The target is an archaeal restriction endonuclease.

Target sequence: MEEEQDLKDLAASFLIPFLKEDRKKVKMIKDVKRETKNGKEYKFDFLILDEELNEEIGVLCKDWNRSISVNVVNSFVKTIKNLDLSFGIMIADKFSGPARVREENCDSLALINRGQMINWLQLKEENLSL

Starting nanobody, numbered sequentially along the chain: QVQLQESGGGLVQPGGSLRLSCAASGRDANIYVMGWFRQAPGKGREFVASIFKNYGTTDYTDSVKGRFTISRDNAKNTMYLQMNNLKPEDTATYYCARFGDFGTPSAVKDYDHWGQGTQVTVSS

Computed backbone of the complex, before any changes:
Amino acid sequence: MEEEQDLKDLAASFLIPFLKEDRKKVKMIKDVKRETKNGKEYKFDFLILDEELNEEIGVLCKDWNRSISVNVVNSFVKTIKNLDLSFGIMIADKFSGPARVREENCDSLALINRGQMINWLQLKEENLSL
Amino acid sequence: QVQLQESGGGLVQPGGSLRLSCAASGRDANIYVMGWFRQAPGKGREFVASIFKNYGTTDYTDSVKGRFTISRDNAKNTMYLQMNNLKPEDTATYYCARFGDFGTPSAVKDYDHWGQGTQVTVSS
Repeated sequence: MEEEQDLKDLAASFLIPFLKEDRKKVKMIKDVKRETKNGKEYKFDFLILDEELNEEIGVLCKDWNRSISVNVVNSFVKTIKNLDLSFGIMIADKFSGPARVREENCDSLALINRGQMINWLQLKEENLSL
Repeated sequence: QVQLQESGGGLVQPGGSLRLSCAASGRDANIYVMGWFRQAPGKGREFVASIFKNYGTTDYTDSVKGRFTISRDNAKNTMYLQMNNLKPEDTATYYCARFGDFGTPSAVKDYDHWGQGTQVTVSS
């Protein structure tokens, strides 16, 4: 707890190397606002730009003390659709069972928890030592 | 490699206007986020404005809001800064820049390529 990395900082350390596994030109912008044609504003903790595919990925970090409900995830999916983004990533400590079911039924959504990010980073480091 | 070239600076009286241009060329001239910065004598570079390729998302430092307008022509790989109602405190060398791999478009440290600058002097 005292030594636990901030969720948003961990996400920043994880996302770029993770996405570069399959993407050649990736950039990431912190603290981004986007507007629809109607002037409605949405905030993201990161916006990921795939410059080769001309794709945009919205990222929200939810550092709540409770599991993320499916209602929160549904609102995020609607945001991704309203902004015509290619993909959305939600990052949190925990996701509810219904939220994970929603993820399974959505091709434009990934839910990533702290443990998944830490495990991936550890495995990547171990493979580099080989 | 990208090359950035500013133009359009000059001497102007208070209340006047100038339009700066930044032309991007080279293999990486297709730039998603570009910014304008300025540097007064004896000071560090400071953020002025930034613009995204898609949707025209813009940001401005508070001291220029309502007076300066950033824009871009993606077909020409060129960014512009329209500066109206110029004040003596706007006197500086103005630089265009390309955003790097990660960070915040208002942060000098997060830009990885810079033009050579164009001088703007606002004086009676």

Every structure and binding outcome described here is a computational prediction, not a measurement.

## Variant 1: positions 52 and 102

With isoleucine in place of Phe52 in the binder's CDR2 and tyrosine in place of Phe102 in CDR3, predicted affinity improves over the starting design. Ile52 keeps the contact with target Ile29 and adds Leu49, a hydrophobic pairing. Tyr102 packs where phenylalanine did, against target Ala12, Met28, Lys30 and Phe46.

Binder Tyr32 switches its hydrogen bond from target Glu56 to target Asn54, binder Gly100 gains a backbone hydrogen bond to target Lys27, and binder Tyr55 leaves target Arg34. Neither mutation can be credited alone, and both carry forward.

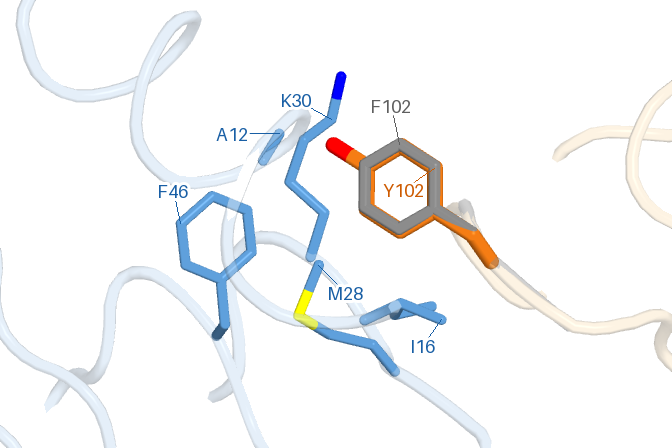
Tyrosine in place of Phe102, with the old side chain gray, the new one orange, and target Ala12, Ile16, Met28, Lys30 and Phe46 blue. Here and below, any dashes link polar atoms that lie close in one sampled model; the description keeps to bonds found in a majority of the models.

## Variant 2: position 105

With valine in place of Pro105 in CDR3, the modelled grip on the target tightens. Both residues pack against target Ile29, so the contacts alone do not explain the gain. Valine may fit that hydrophobic side chain better, or relax the loop. This becomes the best design so far.

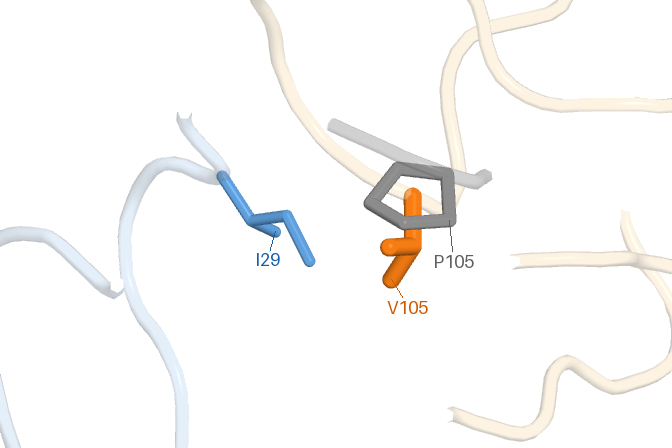
Valine in place of Pro105, beside target Ile29.

## Variant 3: position 99

Relative to the best design so far, leucine in place of Phe99 in CDR3 weakens the predicted association. The backbone hydrogen bond to target Lys27 survives, but both position 99 and binder Val105 lose touch with target Ile29. Binder Tyr32 also loses its hydrogen bond, while binder Tyr55 gains contacts with target Leu49 and Glu56. The aromatic ring probably completes the packing around Ile29, and Phe99 stays.

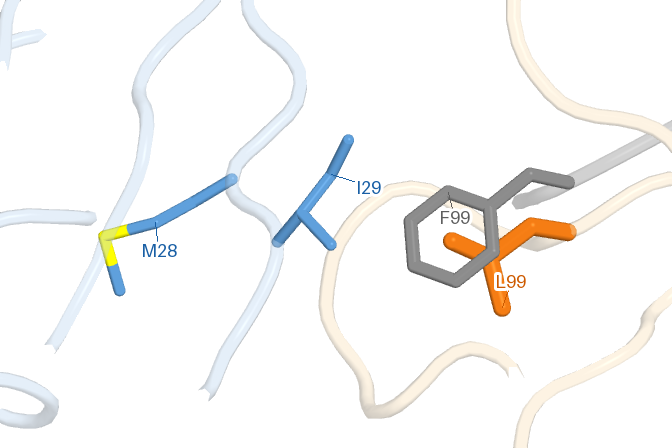
Leucine in place of Phe99, near target Met28 and Ile29.

## Variant 4: positions 106 and 107

With asparagine in place of Ser106 and glutamate in place of Ala107, predicted affinity is roughly retained. Neither CDR3 position touches the target steadily before or after, which probably explains the tolerance. Binder Thr104 settles against target Lys30 without evident benefit. The pair is not kept.

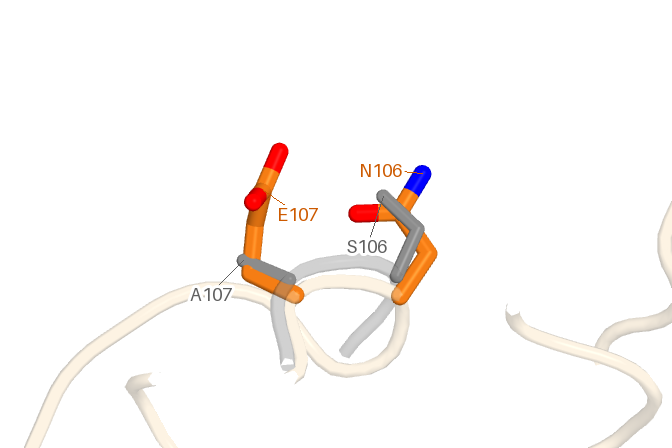
Asparagine in place of Ser106 and glutamate in place of Ala107, with no target residue close enough to draw.

## Variant 5: positions 32 and 104

With arginine in place of Tyr32 in CDR1 and methionine in place of Thr104 in CDR3, the computed grip loosens. Arg32 preserves tyrosine's packing on target Glu51 and hydrogen bond to target Asn54. Met104 packs on target Lys30, which threonine only grazes.

Binder Asp101 gains a salt bridge to target Lys27, and binder Arg98 no longer sits near that like charge. These changes look favorable, so the contacts leave the loss unexplained. Both mutations are dropped.

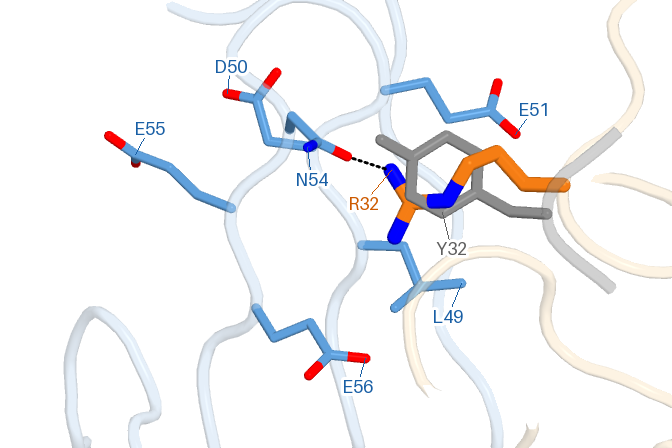
Arginine in place of Tyr32, near target Leu49, Glu51, Asn54 and Glu56.

## Variant 6: position 103

Alanine in place of Gly103 in CDR3 greatly weakens the predicted association. The backbone still hydrogen-bonds to the backbones of target Met28 and Lys30, and the Asp101 salt bridge appears again. Glycine adopts backbone angles that are costly for other residues, so even a methyl group may strain or crowd this pairing. Gly103 stays.

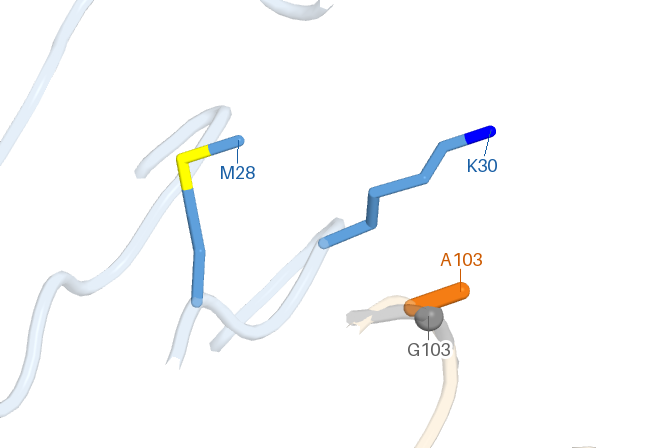
Alanine in place of Gly103, beside target Met28 and Lys30.

## Variant 7: positions 100, 101 and 102

With alanine in place of Gly100, isoleucine in place of Asp101 and tryptophan in place of Tyr102, predicted affinity diminishes sharply. The backbone hydrogen bonds to target Lys27 and Met28 persist. Trp102 keeps target Ala12, Met28 and Phe46, trading Ile16 for Lys30. Such modest shifts do not explain the drop or single out a cause, and all three are discarded.

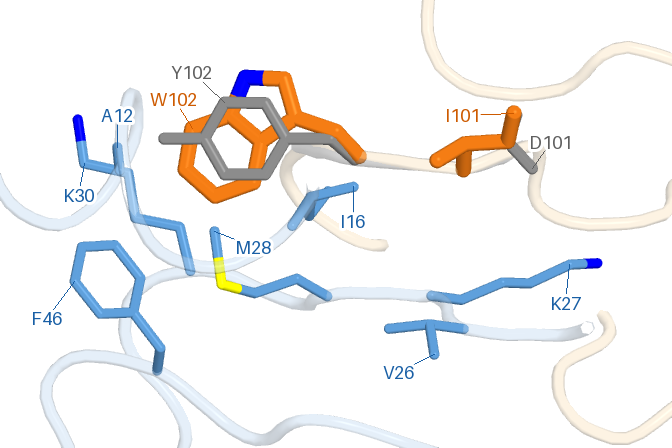
Tryptophan in place of Tyr102 and isoleucine in place of Asp101, near target Ala12, Ile16, Lys27, Met28, Lys30 and Phe46.

## Variant 8: position 100

With tyrosine in place of Gly100, the modelled grip loosens greatly. Position 100 keeps its backbone hydrogen bond to target Lys27, but neighboring Phe99 loses its own, and the Asp101 salt bridge returns without rescuing the variant. This single mutation suggests that the loop needs glycine's smallness or flexibility here. Gly100 stays.

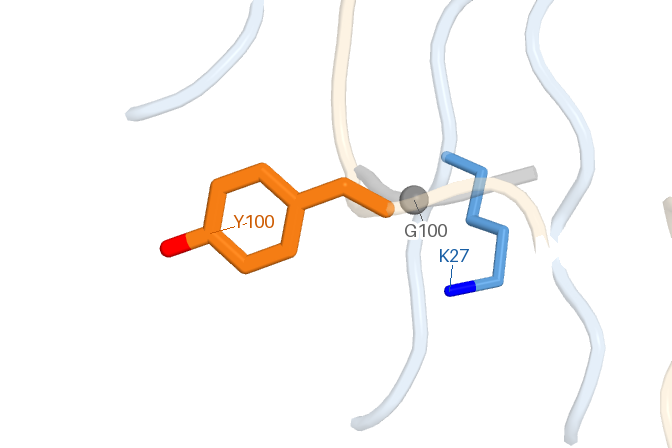
Tyrosine in place of Gly100, beside target Lys27.

## Variant 9: positions 32, 52 and 105

Arginine in place of Tyr32, arginine in place of Ile52 and alanine in place of Val105 together weaken the predicted association severely. No reliable binding arrangement emerges, so the new contacts are unknown. Ile52 and Val105 both pack on target Ile29, and putting a charge at one while shrinking the other plausibly undermines that hydrophobic cluster. None is kept.

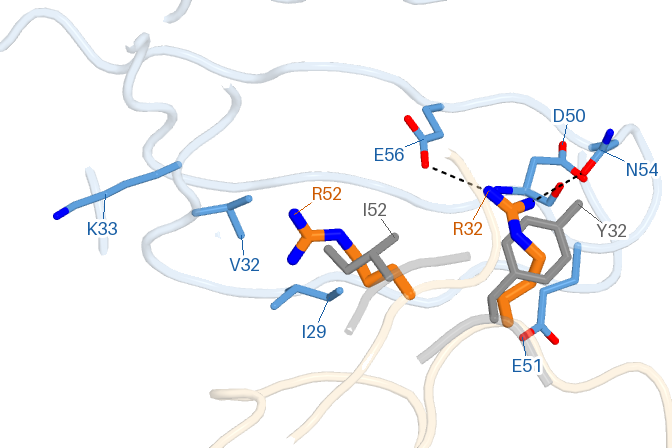
Arginine in place of both Tyr32 and Ile52, near target Ile29, Glu51, Asn54 and Glu56.

## Variant 10: positions 52, 57 and 100

With leucine in place of Ile52, glutamate in place of Thr57 in CDR2 and glutamate in place of Gly100, predicted affinity falls steeply. The original residues contact target Ile29, Arg34 and Lys27, respectively, but the variant cannot be placed with confidence. Losing Gly100 is a reasonable suspect, given variant 8, though it is not isolated here. The set is dropped.

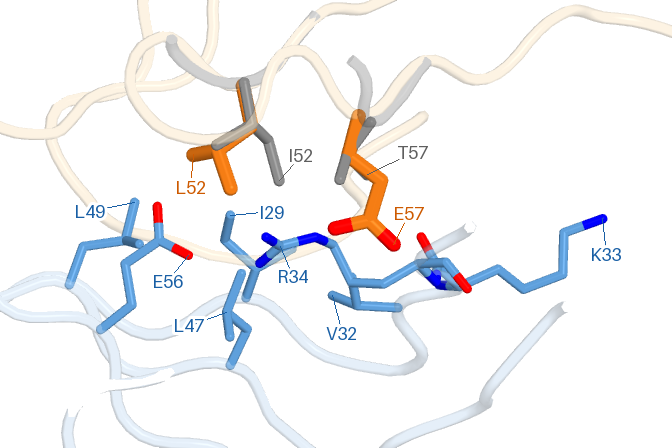
Leucine in place of Ile52 and glutamate in place of Thr57, laid onto the earlier design's pose near target Ile29, Arg34 and Leu49.

## Variant 11: positions 55, 102 and 105

With glycine in place of Tyr55 in CDR2, methionine in place of Tyr102 and tyrosine in place of Val105, the computed grip slackens greatly. Gly55 gives up tyrosine's packing on target Arg34 and Glu56, and Met102 retains only target Met28. Tyr105 still meets target Ile29, but binder Val33 no longer does. Lost packing at several sites probably outweighs the Asp101 salt bridge, which forms again. Nothing carries forward.

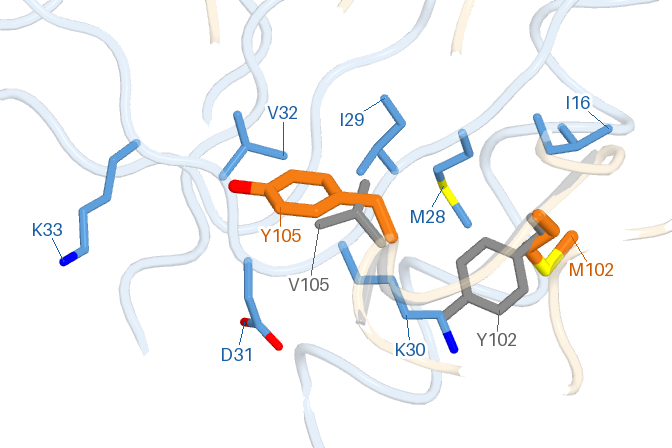
Methionine in place of Tyr102 and tyrosine in place of Val105, near target Ile16, Met28, Ile29 and Lys30.

## Variant 12: positions 55, 99 and 105

Asparagine in place of Tyr55, with proline in place of both Phe99 and Val105, greatly weakens the modelled association. Asn55 packs on target Arg34 and hydrogen-bonds to Glu56. Pro105 still touches target Ile29, but Pro99 does not, and binder Tyr102 loses target Ile16. Removing the Phe99 ring and undoing variant 2 may both contribute. The mutations are set aside.

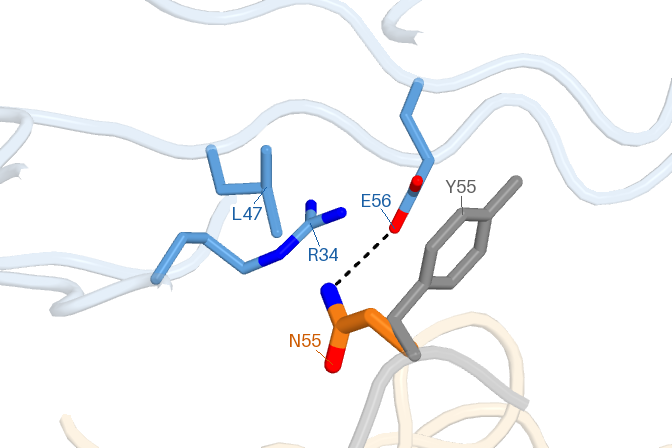
Asparagine in place of Tyr55, near target Arg34, Leu47 and Glu56.

## Variant 13: positions 100 and 104

With glutamate in place of Gly100 and glutamine in place of Thr104, predicted affinity diminishes sharply. Gly100 bonds to target Lys27 and Thr104 skims target Lys30, but the model finds no trustworthy position for their replacements. A negative charge near lysine looks attractive, yet the result again fits a need for glycine at 100. Neither mutation is kept.

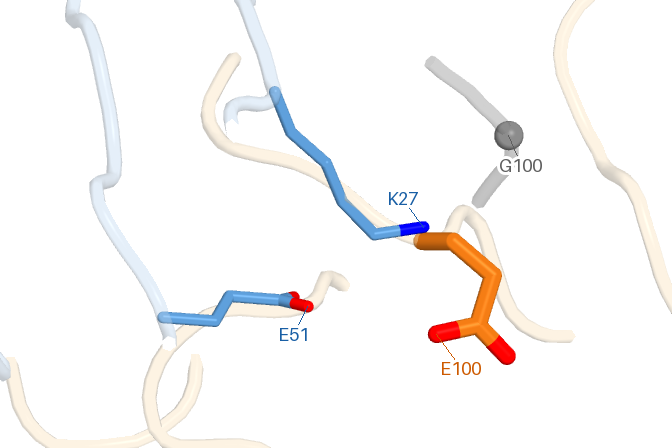
Glutamate in place of Gly100, laid onto the earlier design's pose near target Lys27 and Glu51.

## Variant 14: position 102

With arginine in place of Tyr102, the predicted grip loosens. Tyrosine packs against target Ala12, Ile16, Met28 and Phe46, whereas arginine keeps only Met28. A flexible, charged side chain appears to fill this hydrophobic pocket less well than a broad ring. Tyr102 stays.

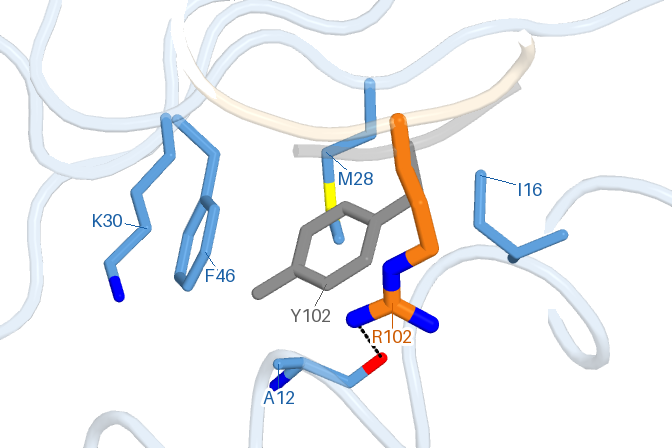
Arginine in place of Tyr102, near target Ala12, Ile16, Met28, Lys30 and Phe46.

## Variant 15: position 105

Threonine in place of Val105 leaves the predicted association essentially unaltered. Threonine shares valine's branched shape and also packs on target Ile29, suggesting that shape matters more here than strict hydrophobicity. With no clear gain, Val105 remains.

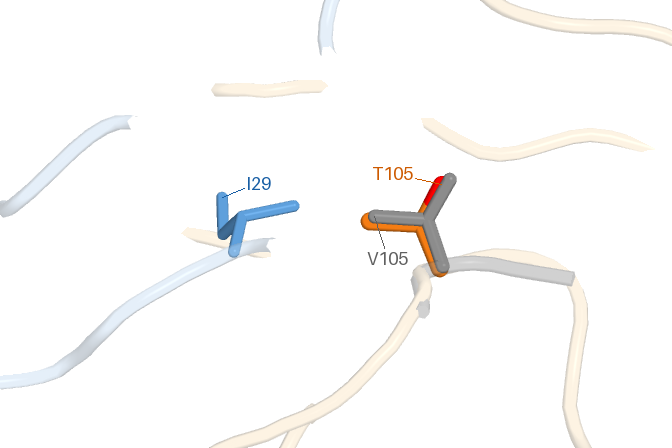
Threonine in place of Val105, beside target Ile29.

## Variant 16: positions 100, 102 and 105

With alanine in place of Gly100, arginine in place of Tyr102 and alanine in place of Val105, predicted affinity drops heavily. Ala100 keeps the backbone bond to target Lys27, Arg102 loses target Ala12 and Phe46, and Ala105 hardly reaches target Ile29. The loss exceeds that from Arg102 alone, so one or both alanines probably add to it. All three are dropped.

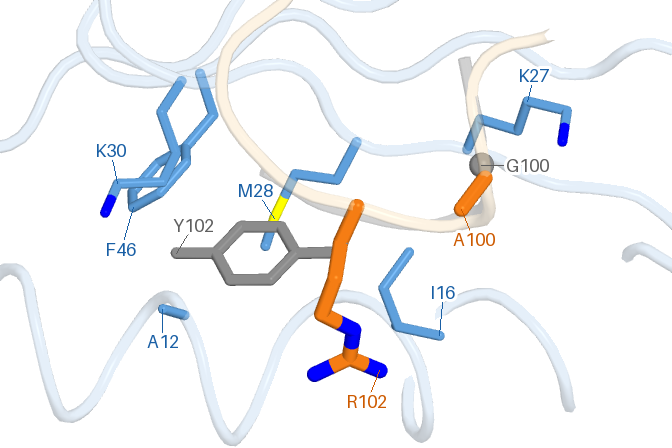
Arginine in place of Tyr102 and alanine in place of Gly100, near target Ala12, Ile16, Lys27, Met28 and Phe46.

## Variant 17: positions 32 and 102

With asparagine in place of Tyr32 and tryptophan in place of Tyr102, the modelled grip neither tightens nor loosens appreciably. Asn32 hydrogen-bonds to target Glu51 instead of target Asn54. Trp102 keeps tyrosine's partners and adds target Lys30, while binder Val105 slips off target Ile29. The pocket seems to accept a larger ring, which points toward positions 100 and 101 as the trouble in variant 7. The pair is not adopted.

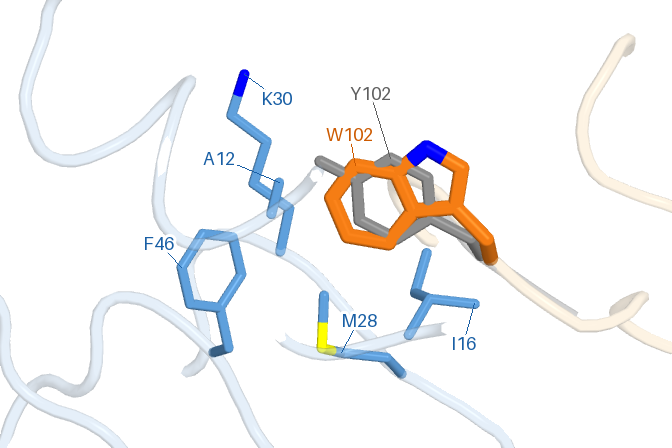
Tryptophan in place of Tyr102, near target Ala12, Ile16, Met28, Lys30 and Phe46.

## Variant 18: positions 55, 104 and 107

Relative to the best design so far, histidine in place of Tyr55, tyrosine in place of Thr104 and glutamate in place of Ala107 strengthen the predicted association. His55 gives up target Arg34 but adds a hydrogen bond to its packing on target Glu56. Where threonine merely brushes target Lys30, Tyr104 packs on Lys30 and Asp31 and hydrogen-bonds to Asp31. Glu107 makes no lasting contact. The new polar bonds and packing plausibly explain the gain, though no mutation is isolated. All three are kept.

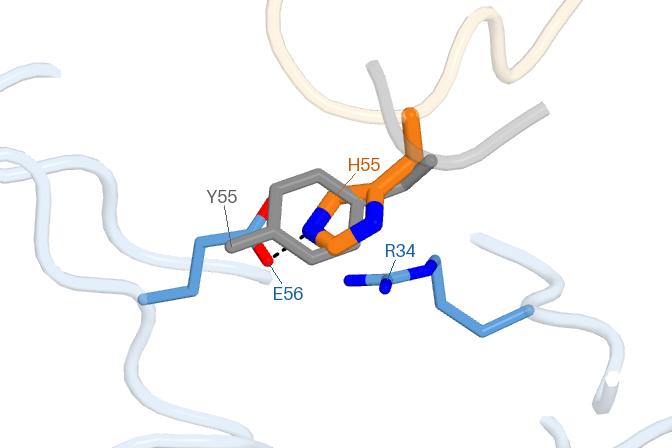
Histidine in place of Tyr55, near target Arg34 and Glu56.

## What the target wants

Variant 18 is the best design overall, with a confidently modelled interface and predicted binding far stronger than at the start. It carries Ile52, His55, Tyr102, Tyr104, Val105 and Glu107.

Final sequence: QVQLQESGGGLVQPGGSLRLSCAASGRDANIYVMGWFRQAPGKGREFVASIIKNHGTTDYTDSVKGRFTISRDNAKNTMYLQMNNLKPEDTATYYCARFGDYGYVSEVKDYDHWGQGTQVTVSS

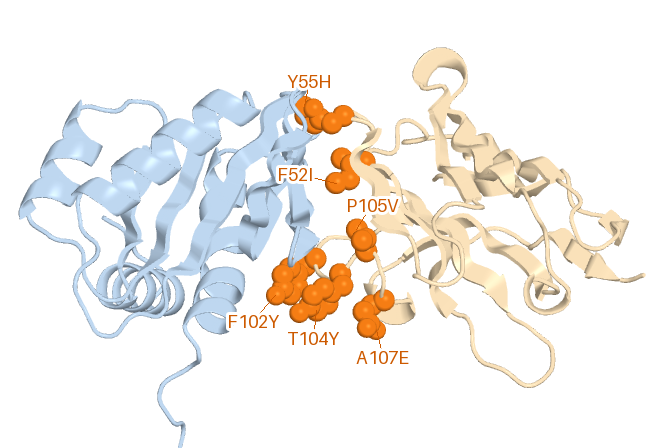
The final complex, with the target pale blue, the binder pale orange and side chains that differ from the start shown as orange spheres.

The predictions favor a CDR3 whose backbone hydrogen-bonds along the target strand from Lys27 to Lys30, with glycine at binder positions 100 and 103. They favor an aromatic ring at 102, in the pocket lined by target Ala12, Ile16, Met28 and Phe46. Target Ile29 is best surrounded by binder Val33, Ile52, Phe99 and a small branched residue, valine or threonine, at 105.

At the edges, the favored design pairs binder His55 with target Glu56, Tyr104 with target Lys30 and Asp31, and Tyr32 with target Glu51 and Asn54. Binder positions 106 and 107 appear tolerant.

The predictions argue against replacing either glycine, removing the ring at 99 or 102, or putting arginine in the hydrophobic pocket. An added salt bridge to target Lys27 is no sign of progress by itself, since every variant that gains one is predicted to bind more weakly.